# Nanobody variants against a Chryseobacterium nuclear transport factor 2 family protein

The target is a nuclear transport factor 2 family protein from Chryseobacterium.

Target sequence: MKNADTIMIKSVFADNAILQTITKSDVVKTEKLQNFLSSFSKLSKNDADEKIKFEAINIDGNLASVFTPYEFYYKGKFSHCGANSFQLVKQNNVWKIQYLIDTRRTNCNK

Starting nanobody (numbered sequentially, like the target): DVQLQASGGGSVQAGGSLRLSCVASQNIQSFLEIGWYRQVPGSQRERVALIFLAYIYYAGSVEGRFTISRDNAKNSIYLQMNNLKPEDSAVYYCRANSTHFYWGQGTQVTVSS

Modelled complex:
């Protein structure tokens, strides 16, 4: 994520948020939030660039579902693509990620 | 119940810069997303830039030239527009999405060649 700030990134996740990735085939891997934040803090500000589109946004009260196709670039070079599926909750008048699962692939010519 | 007040439009020559401001009546993080749209006469409003959580999104036509930012303490977002082109001429609107979507008043940007 370009211009990412570690403090801001931590603030967008609910305390018990679940992060997952669907790997090749049907394997789902879960990542601990602490590990994600630690890895993210080690990146230089311009090393990662995730370009997203908003394909679907749905809101019902304090619940939101957002689906974003994405392309990821590392140091200016294409790395992979996929889609993010966000489930968000509004807590204390602030939107936070409760659940995030993504896909990753390299065959992205669409 | 949500109010958005956009300002900062004006006339500039091509290559110039402008900075738009939008003040919201509530905390920026209370919106699922907030950003800038623009409209030329006879066309639909198009998305220019958007803040969603920690993500910042730009339309391809403005990427590298425009920068969206926020100041949560002032309930504000900004659009810094550099290297302006005549095709950037439009009415610019601030828009926020929560339980409903809300639009601010437009501010005119005019770029002459």
């Amino acid at each position: 994520m370009k211009n990412a700030d570690t403090i801001m990134i931590k603030s967008v996740f609910a305390d018990n948020a679940i992060l997952q990735t669907i790997t090749k085939s049907d394997v789902v891997k879960t990542e601990k939030l602490q590990n994600f934040l630690s890895s993210f803090s080690k990146l230089s500000k311009n090393d990662a660039d995730e370009k997203i589109k908003f394909e679907a946004i749905n809101i019902d009260g304090n619940l939101a579902s957002v689906f974003t196709p994405y392309e990821f670039y590392y140091k200016g070079k294409f790395s992979h693509c996929g889609a993010n599926s966000f489930q968000l909750v509004k807590q204390n008048n602030v939107w936070k990620i409760q659940y995030l699962i993504d896909t990753r692939r390299t065959n992205c010519n669409k | 119940d949500v109010q958005l007040q956009a300002s900062g439009g004006g006339s500039v020559q091509a290559g110039g810069s402008l900075r738009l401001s939008c003040v919201a009546s509530q905390n920026i993080q209370s919106f699922l997303e907030i950003g800038w749209y623009r409209q030329v006469p006879g066309s639909q409003r198009e998305r220019v830039a958007l803040i969603f959580l920690a993500y910042i999104y730009y339309a391809g036509s403005v990427e590298g030239r425009f920068t969206i930012s926020r100041d949560n303490a002032k309930n504000s977002i900004y659009l810094q527009m550099n290297n302006l082109k005549p095709e950037d001429s439009a009415v610019y609107y601030c828009r926020a999405n929560s339980t409903h979507f809300y639009w601010g008043q437009g501010t005119q940007v005019t770029v002459s060649s």

All structures and outcomes here are computed predictions, and none has been tested experimentally.

## 1. F52L and S98I

In the starting nanobody, the first baseline, Phe52 in CDR2 lies against target Phe54, Val66, Phe86 and Leu88, while Ser98 in CDR3 hydrogen-bonds to target Lys90. Together, F52L and S98I are predicted to diminish binding, so the baseline stands. Leu52 reaches target Ile57 but loses Phe86 and Leu88, and Ile98 cannot make the hydrogen bond. Either loss could be responsible.

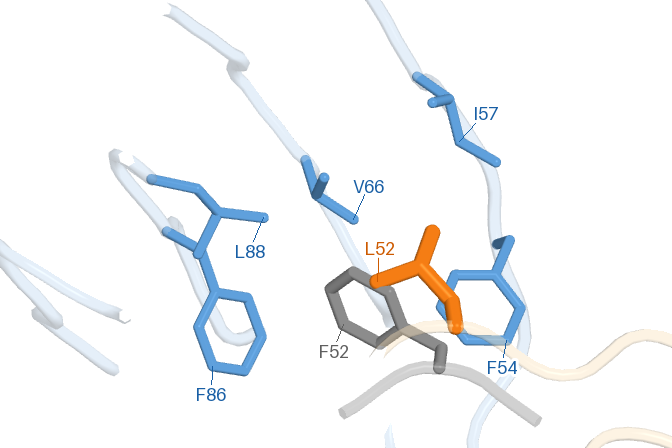
F52L beside target Phe54, Ile57, Val66, Phe86 and Leu88, with the old side chain gray, the new one orange and target residues blue. In every panel, a dashed line is a polar contact in that particular model; the text follows the consensus of the predictions, so the two can differ.

## 2. Y55F

Y55F removes the hydroxyl from CDR2 residue Tyr55, which touches target Met1, Ile52 and Phe86 and hydrogen-bonds to Glu50. Predicted affinity is about the same, and the change is not kept. Phe55 retains the nonpolar contacts but loses target Glu50, suggesting that this hydrogen bond contributes little.

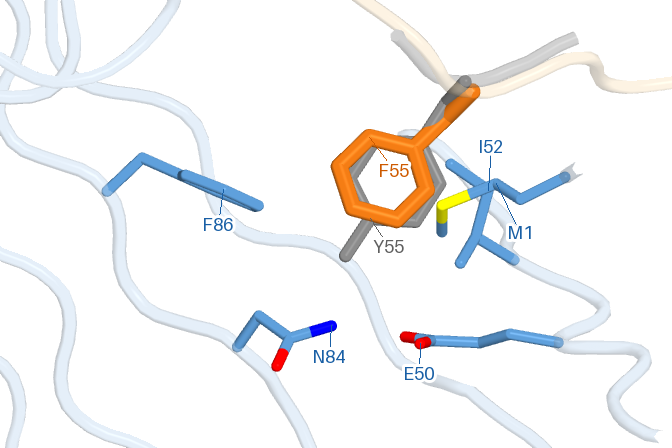
Y55F with target Met1, Glu50, Ile52 and Phe86.

## 3. L50V and Y55N

This design shortens CDR2 residue Leu50, which touches target Phe54, and removes the Tyr55 ring from beside target Glu50, Ile52 and Phe86. Predicted binding barely moves, and the baseline remains. Val50 still reaches target Phe54, while Asn55 keeps only Met1. A new contact between binder Arg47 and target Phe54 may offset the loss.

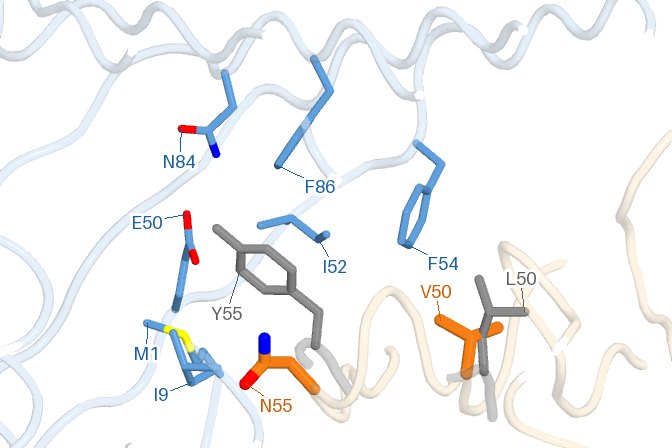
L50V and Y55N with target Met1, Glu50, Ile52, Phe54 and Phe86.

## 4. L32D, L53M and N97L

Leu32 in CDR1 sits among target Ile59, Ala64, Val66, Leu88 and Trp95, and Leu53 in CDR2 among Val12, Phe86, Leu88 and Ile97. Asn97 in CDR3 grazes target Ile57 and Ile59. With all three replaced, the design is expected to be a much weaker binder and is dropped. No reliable pose emerges. Burying the charge of Asp32 in a hydrophobic patch is a plausible cause, but that change is not isolated.

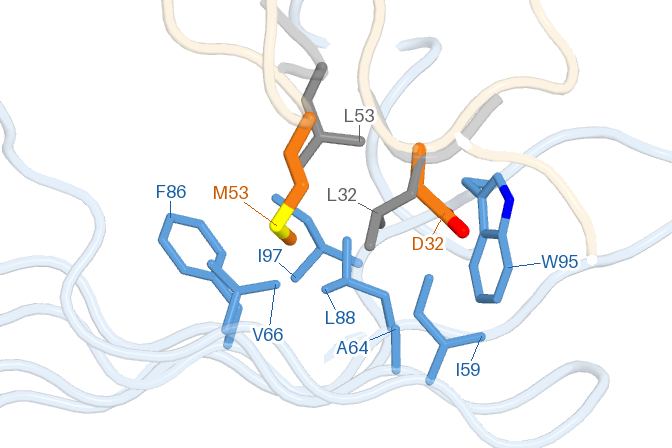
L32D and L53M, overlaid on the baseline pose, with target Ile59, Val66, Phe86, Leu88 and Trp95.

## 5. T99V

T99V makes CDR3 position 99 nonpolar where threonine only brushes target Gly61. Predicted affinity holds roughly steady, so Thr99 stays. Val99 makes marginal contact with target Ile59, probably too little to matter. Hydrogen bonds from binder Tyr55 and Ser98 also disappear without evident cost.

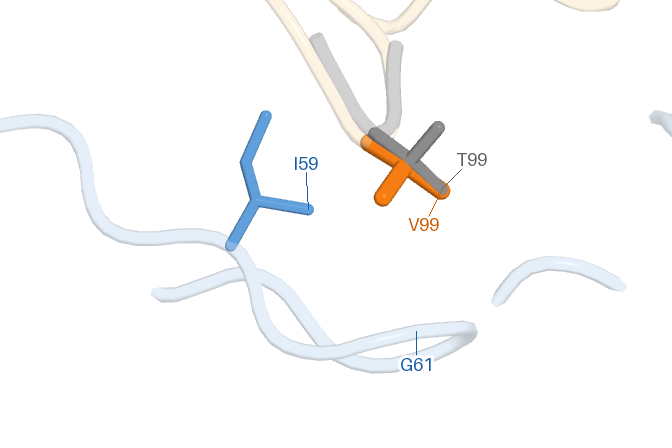
T99V with target Ile59 and Gly61.

## 6. F52Y, Y55E and Y57F

These changes affect CDR2 aromatics: Phe52 on the hydrophobic patch around target Val66, Tyr55 beside target Glu50, and Tyr57 against target Phe54. Predicted affinity falls sharply, and none is kept. The complex cannot be modelled with confidence. A buried hydroxyl on Tyr52, or repulsion between binder Glu55 and target Glu50, could be the reason.

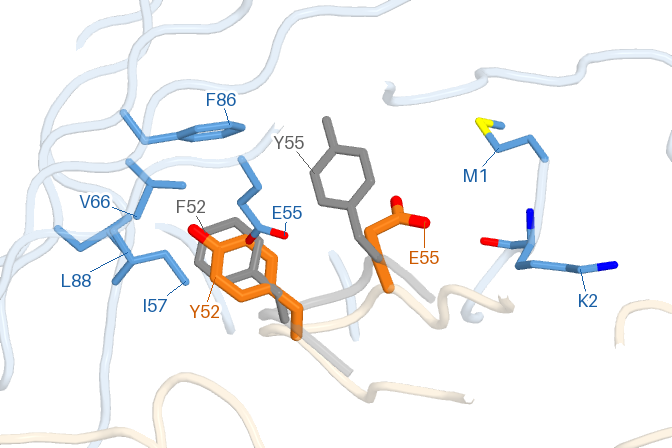
F52Y and Y55E with target Met1, Lys2, Ile57, Val66, Phe86 and Leu88.

## 7. S30T, L50V and N97Y

Ser30 in CDR1 touches target Asn93 and has backbone hydrogen bonds with Lys90 and Trp95. Leu50 meets target Phe54, and Asn97 lies just off Ile57 and Ile59. Changing all three is predicted to diminish binding, leaving the baseline in place. Tyr97 settles against both target isoleucines, but Thr30 loses the Lys90 bond and Val50 loses steady contact. These losses may outweigh the added packing.

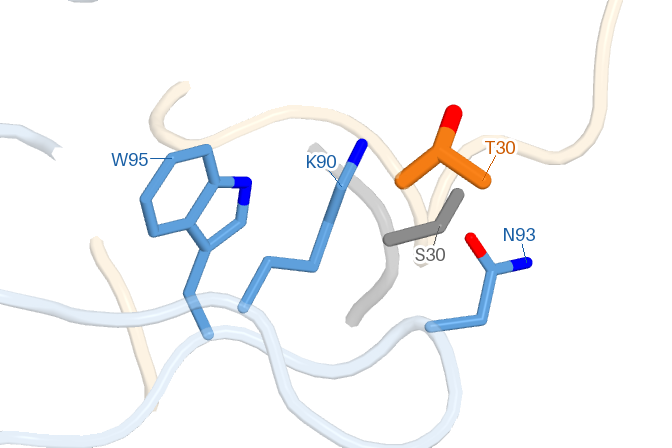
S30T with target Lys90, Asn93 and Trp95.

## 8. Y55W

Y55W enlarges the ring that contacts target Met1, Glu50, Ile52 and Phe86. The change is predicted to boost binding, and this design becomes the baseline. Trp55 keeps a hydrogen bond to target Glu50 and extends to Ile97. Since smaller residues here had little effect, the added reach of the indole is the likely benefit.

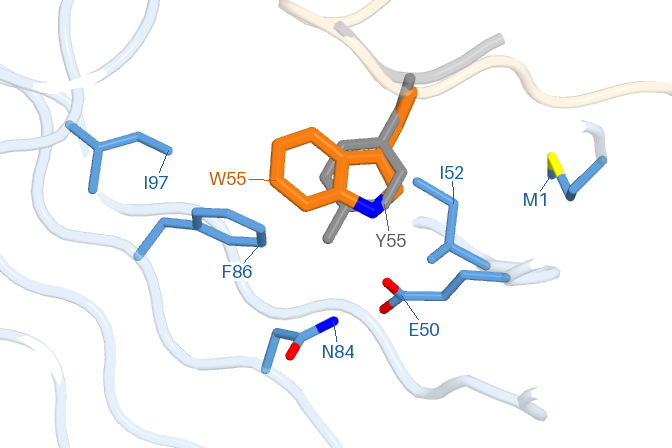
Y55W with target Met1, Glu50, Ile52, Phe86 and Ile97.

## 9. E33Q and S98D

E33Q neutralizes a CDR1 residue that skims target Ile57, while S98D adds a charge where serine now hydrogen-bonds to target Lys90 and Trp95. Predicted affinity rises, and both changes join the baseline. Asp98 forms a salt bridge with target Lys90 and still bonds to Trp95, whereas Gln33 remains peripheral. The charge pair is an attractive explanation, but removing an acid near hydrophobic residues may also help.

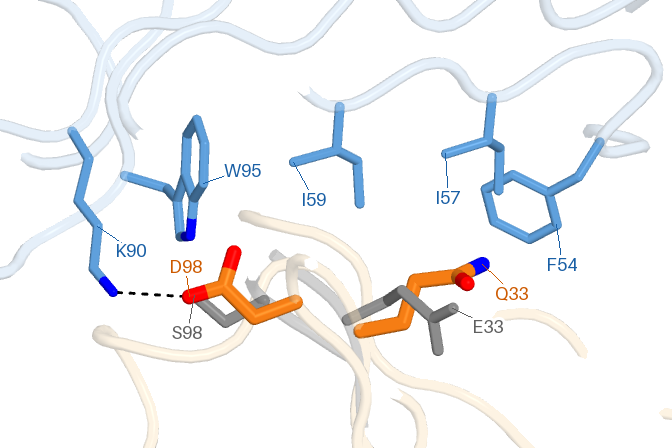
E33Q and S98D with target Phe54, Ile57, Lys90 and Trp95.

## 10. W55F and T99N

Trp55 spans target Met1, Glu50, Ile52, Phe86 and Ile97, while Thr99 lightly touches Ile59 and Gly61. With W55F and T99N, the design is expected to bind about as well as the baseline, which is retained. Phe55 contacts only target Met1 and Ile9, and Asn99 hydrogen-bonds to the target's Gly61 backbone. The gain may balance the loss.

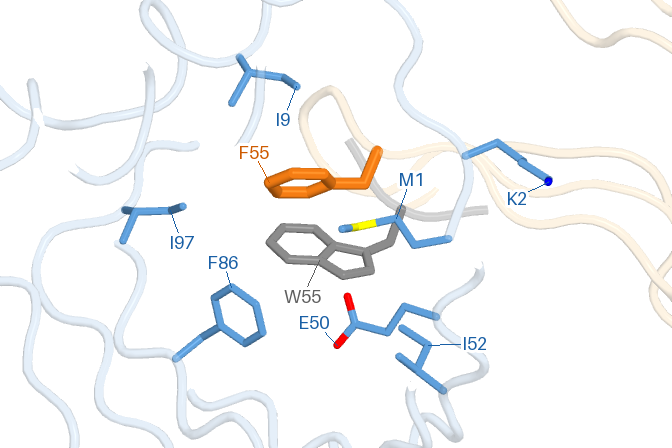
W55F with target Met1, Ile9, Glu50, Ile52, Phe86 and Ile97.

## 11. I56K, Y57N and N97F

Ile56 in CDR2 has no stable target contact, Tyr57 now only grazes target Ile52 and Phe54, and Asn97 brushes target Ile59. The design with all three changes is expected to be a stronger binder and becomes the baseline. Asn57 hydrogen-bonds to the target's Ile52 backbone and touches Phe54, Phe97 covers target Ile57 and Ile59, and Lys56 stays unengaged. The new bond and the aromatic packing could both contribute.

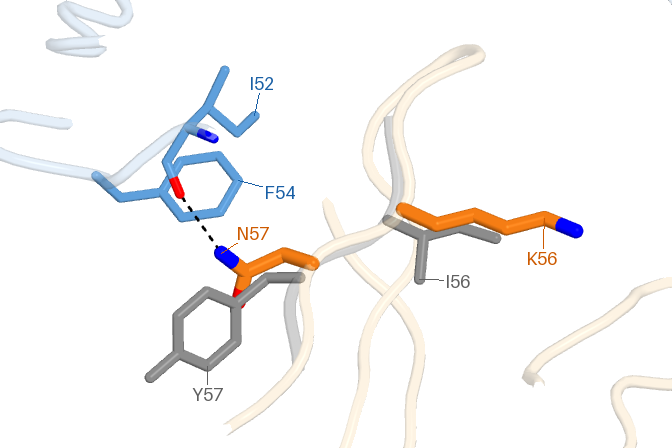
Y57N and I56K with target Ile52 and Phe54.

## 12. Q29I, S30L and D98V

Gln29 in CDR1 touches target Val94 and pairs backbone to backbone with Trp95. Ser30 and Asp98 both bond to target Lys90 and Trp95. Making all three hydrophobic is predicted to diminish binding greatly, and the design is discarded. Ile29 loses the backbone pairing, Leu30 loses its Lys90 bond, and Val98 gives up both salt bridge and hydrogen bond. Dismantling this polar network probably explains the drop, although binder Leu32 and Leu53 also lose contacts.

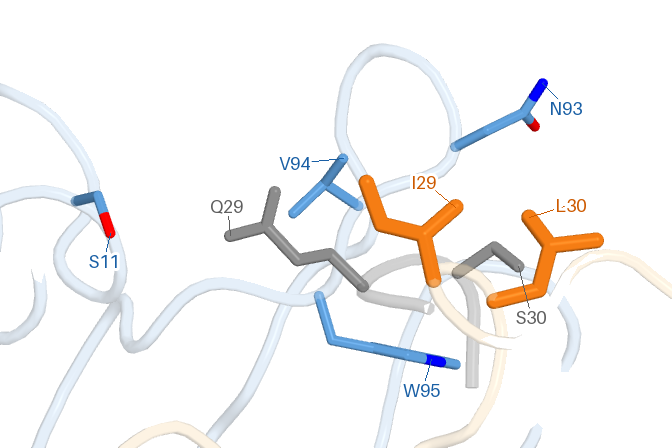
Q29I and S30L with target Asn93, Val94 and Trp95.

## 13. L53W

L53W puts a bulky ring where leucine nestles among target Val12, Phe86, Leu88, Trp95 and Ile97. Predicted affinity falls steeply, so Leu53 stays. Trp53 gains contact with target Lys96 and a hydrogen bond to the Trp95 backbone but loses Phe86, and binder Ala54 separates from target Val12. The site appears too tight for an indole, despite the added interactions.

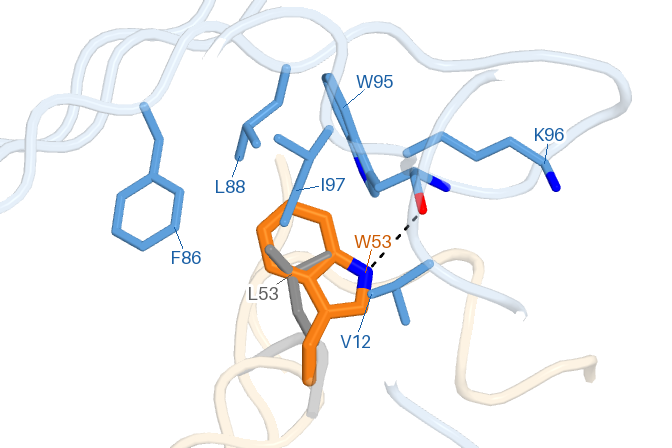
L53W with target Val12, Phe86, Leu88, Trp95, Lys96 and Ile97.

## 14. W55F and T99N

This pair returns on the updated baseline, where Trp55 touches target Glu50, Ile52, Phe86 and Ile97, and Thr99 skims Ile59. Predicted binding is again essentially unchanged, and neither change is adopted. Phe55 loses only target Ile97, while Asn99 contacts target Ile59 and bonds to the Gly61 backbone, perhaps compensating.

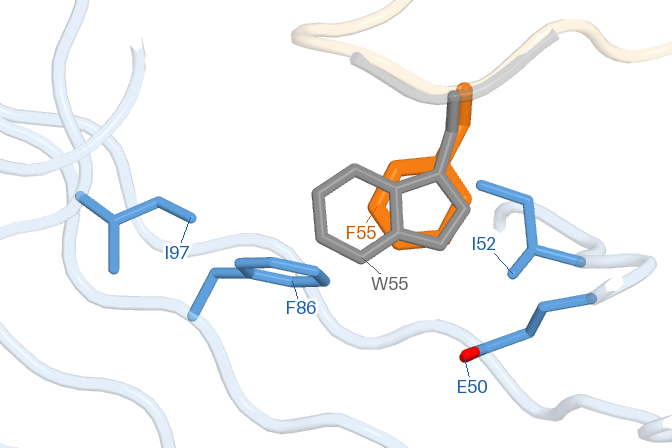
W55F with target Glu50, Ile52, Phe86 and Ile97.

## 15. Q29M

Q29M replaces the glutamine that rests on target Val94 and pairs with the Trp95 backbone. Predicted affinity stays level, and the baseline is kept. Met29 preserves both interactions, suggesting that the side-chain amide is dispensable.

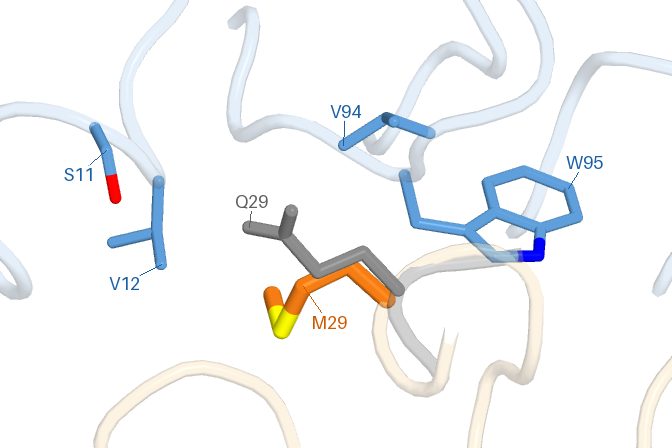
Q29M with target Val94 and Trp95.

## 16. S30Y and N57H

Ser30 lies by target Lys90, Asn93 and Trp95, while Asn57 bonds to the target's Ile52 backbone and touches Phe54. With S30Y and N57H, the design is expected to be a weaker binder and is not kept. Tyr30 preserves the backbone hydrogen bonds and adds packing against target Lys90, but His57 loses the Ile52 bond. That loss is a likely cause, though a cost from the bulkier Tyr30 cannot be excluded.

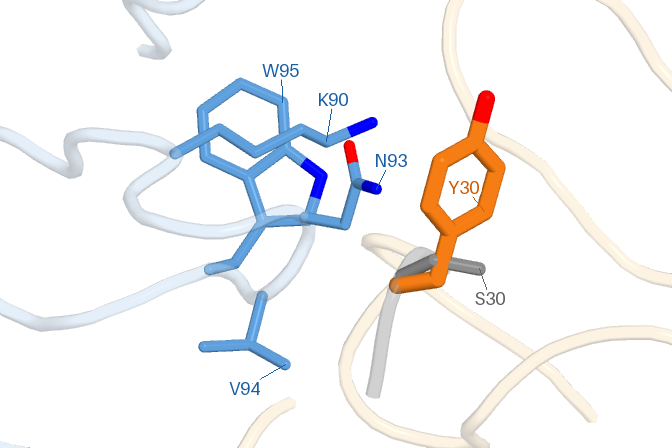
S30Y with target Lys90, Asn93, Val94 and Trp95.

## Best design and target preferences

Design 11 is the best overall, carrying E33Q, Y55W, I56K, Y57N, N97F and S98D. It is predicted to bind much more strongly than the starting nanobody, with a confidently modelled interface.

Final sequence: DVQLQASGGGSVQAGGSLRLSCVASQNIQSFLQIGWYRQVPGSQRERVALIFLAWKNYAGSVEGRFTISRDNAKNSIYLQMNNLKPEDSAVYYCRAFDTHFYWGQGTQVTVSS

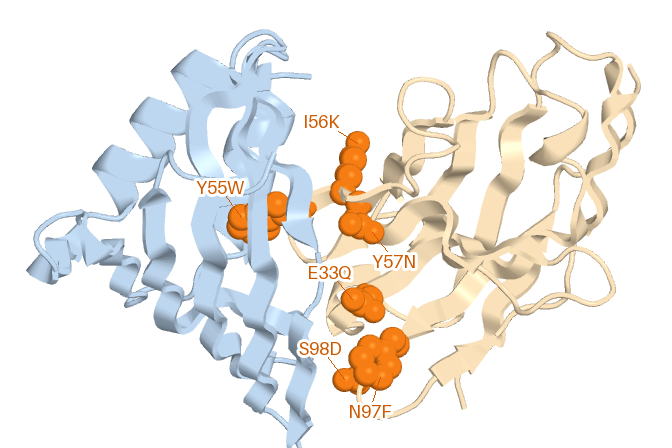
The final complex, with the target pale blue, the binder pale orange and side chains that differ from the start as orange spheres.

The predictions favor a hydrophobic core of binder Leu32, Phe52 and Leu53 against the target's strands around Val66, Phe86, Leu88 and Trp95. Tryptophan at binder position 55 extends this core and is the only change that raises predicted affinity when tried alone, although phenylalanine is comparable when paired with Asn99.

Around the core, the favored binder has Asn57 bonding to the target's Ile52 backbone, Phe97 covering target Ile57 and Ile59, Asp98 pairing with target Lys90, and a small Ser30 beside target Trp95. Support for these choices comes from combined changes, so their individual contributions are uncertain. Binder positions 29 and 99 tolerate some variation.

The clearest thing to avoid is tryptophan's bulk at binder position 53. With less certainty, the predictions also disfavor acids at positions 32 and 55, a smaller or more polar residue at 52, and hydrophobic replacements that break the polar network around target Lys90 and Trp95.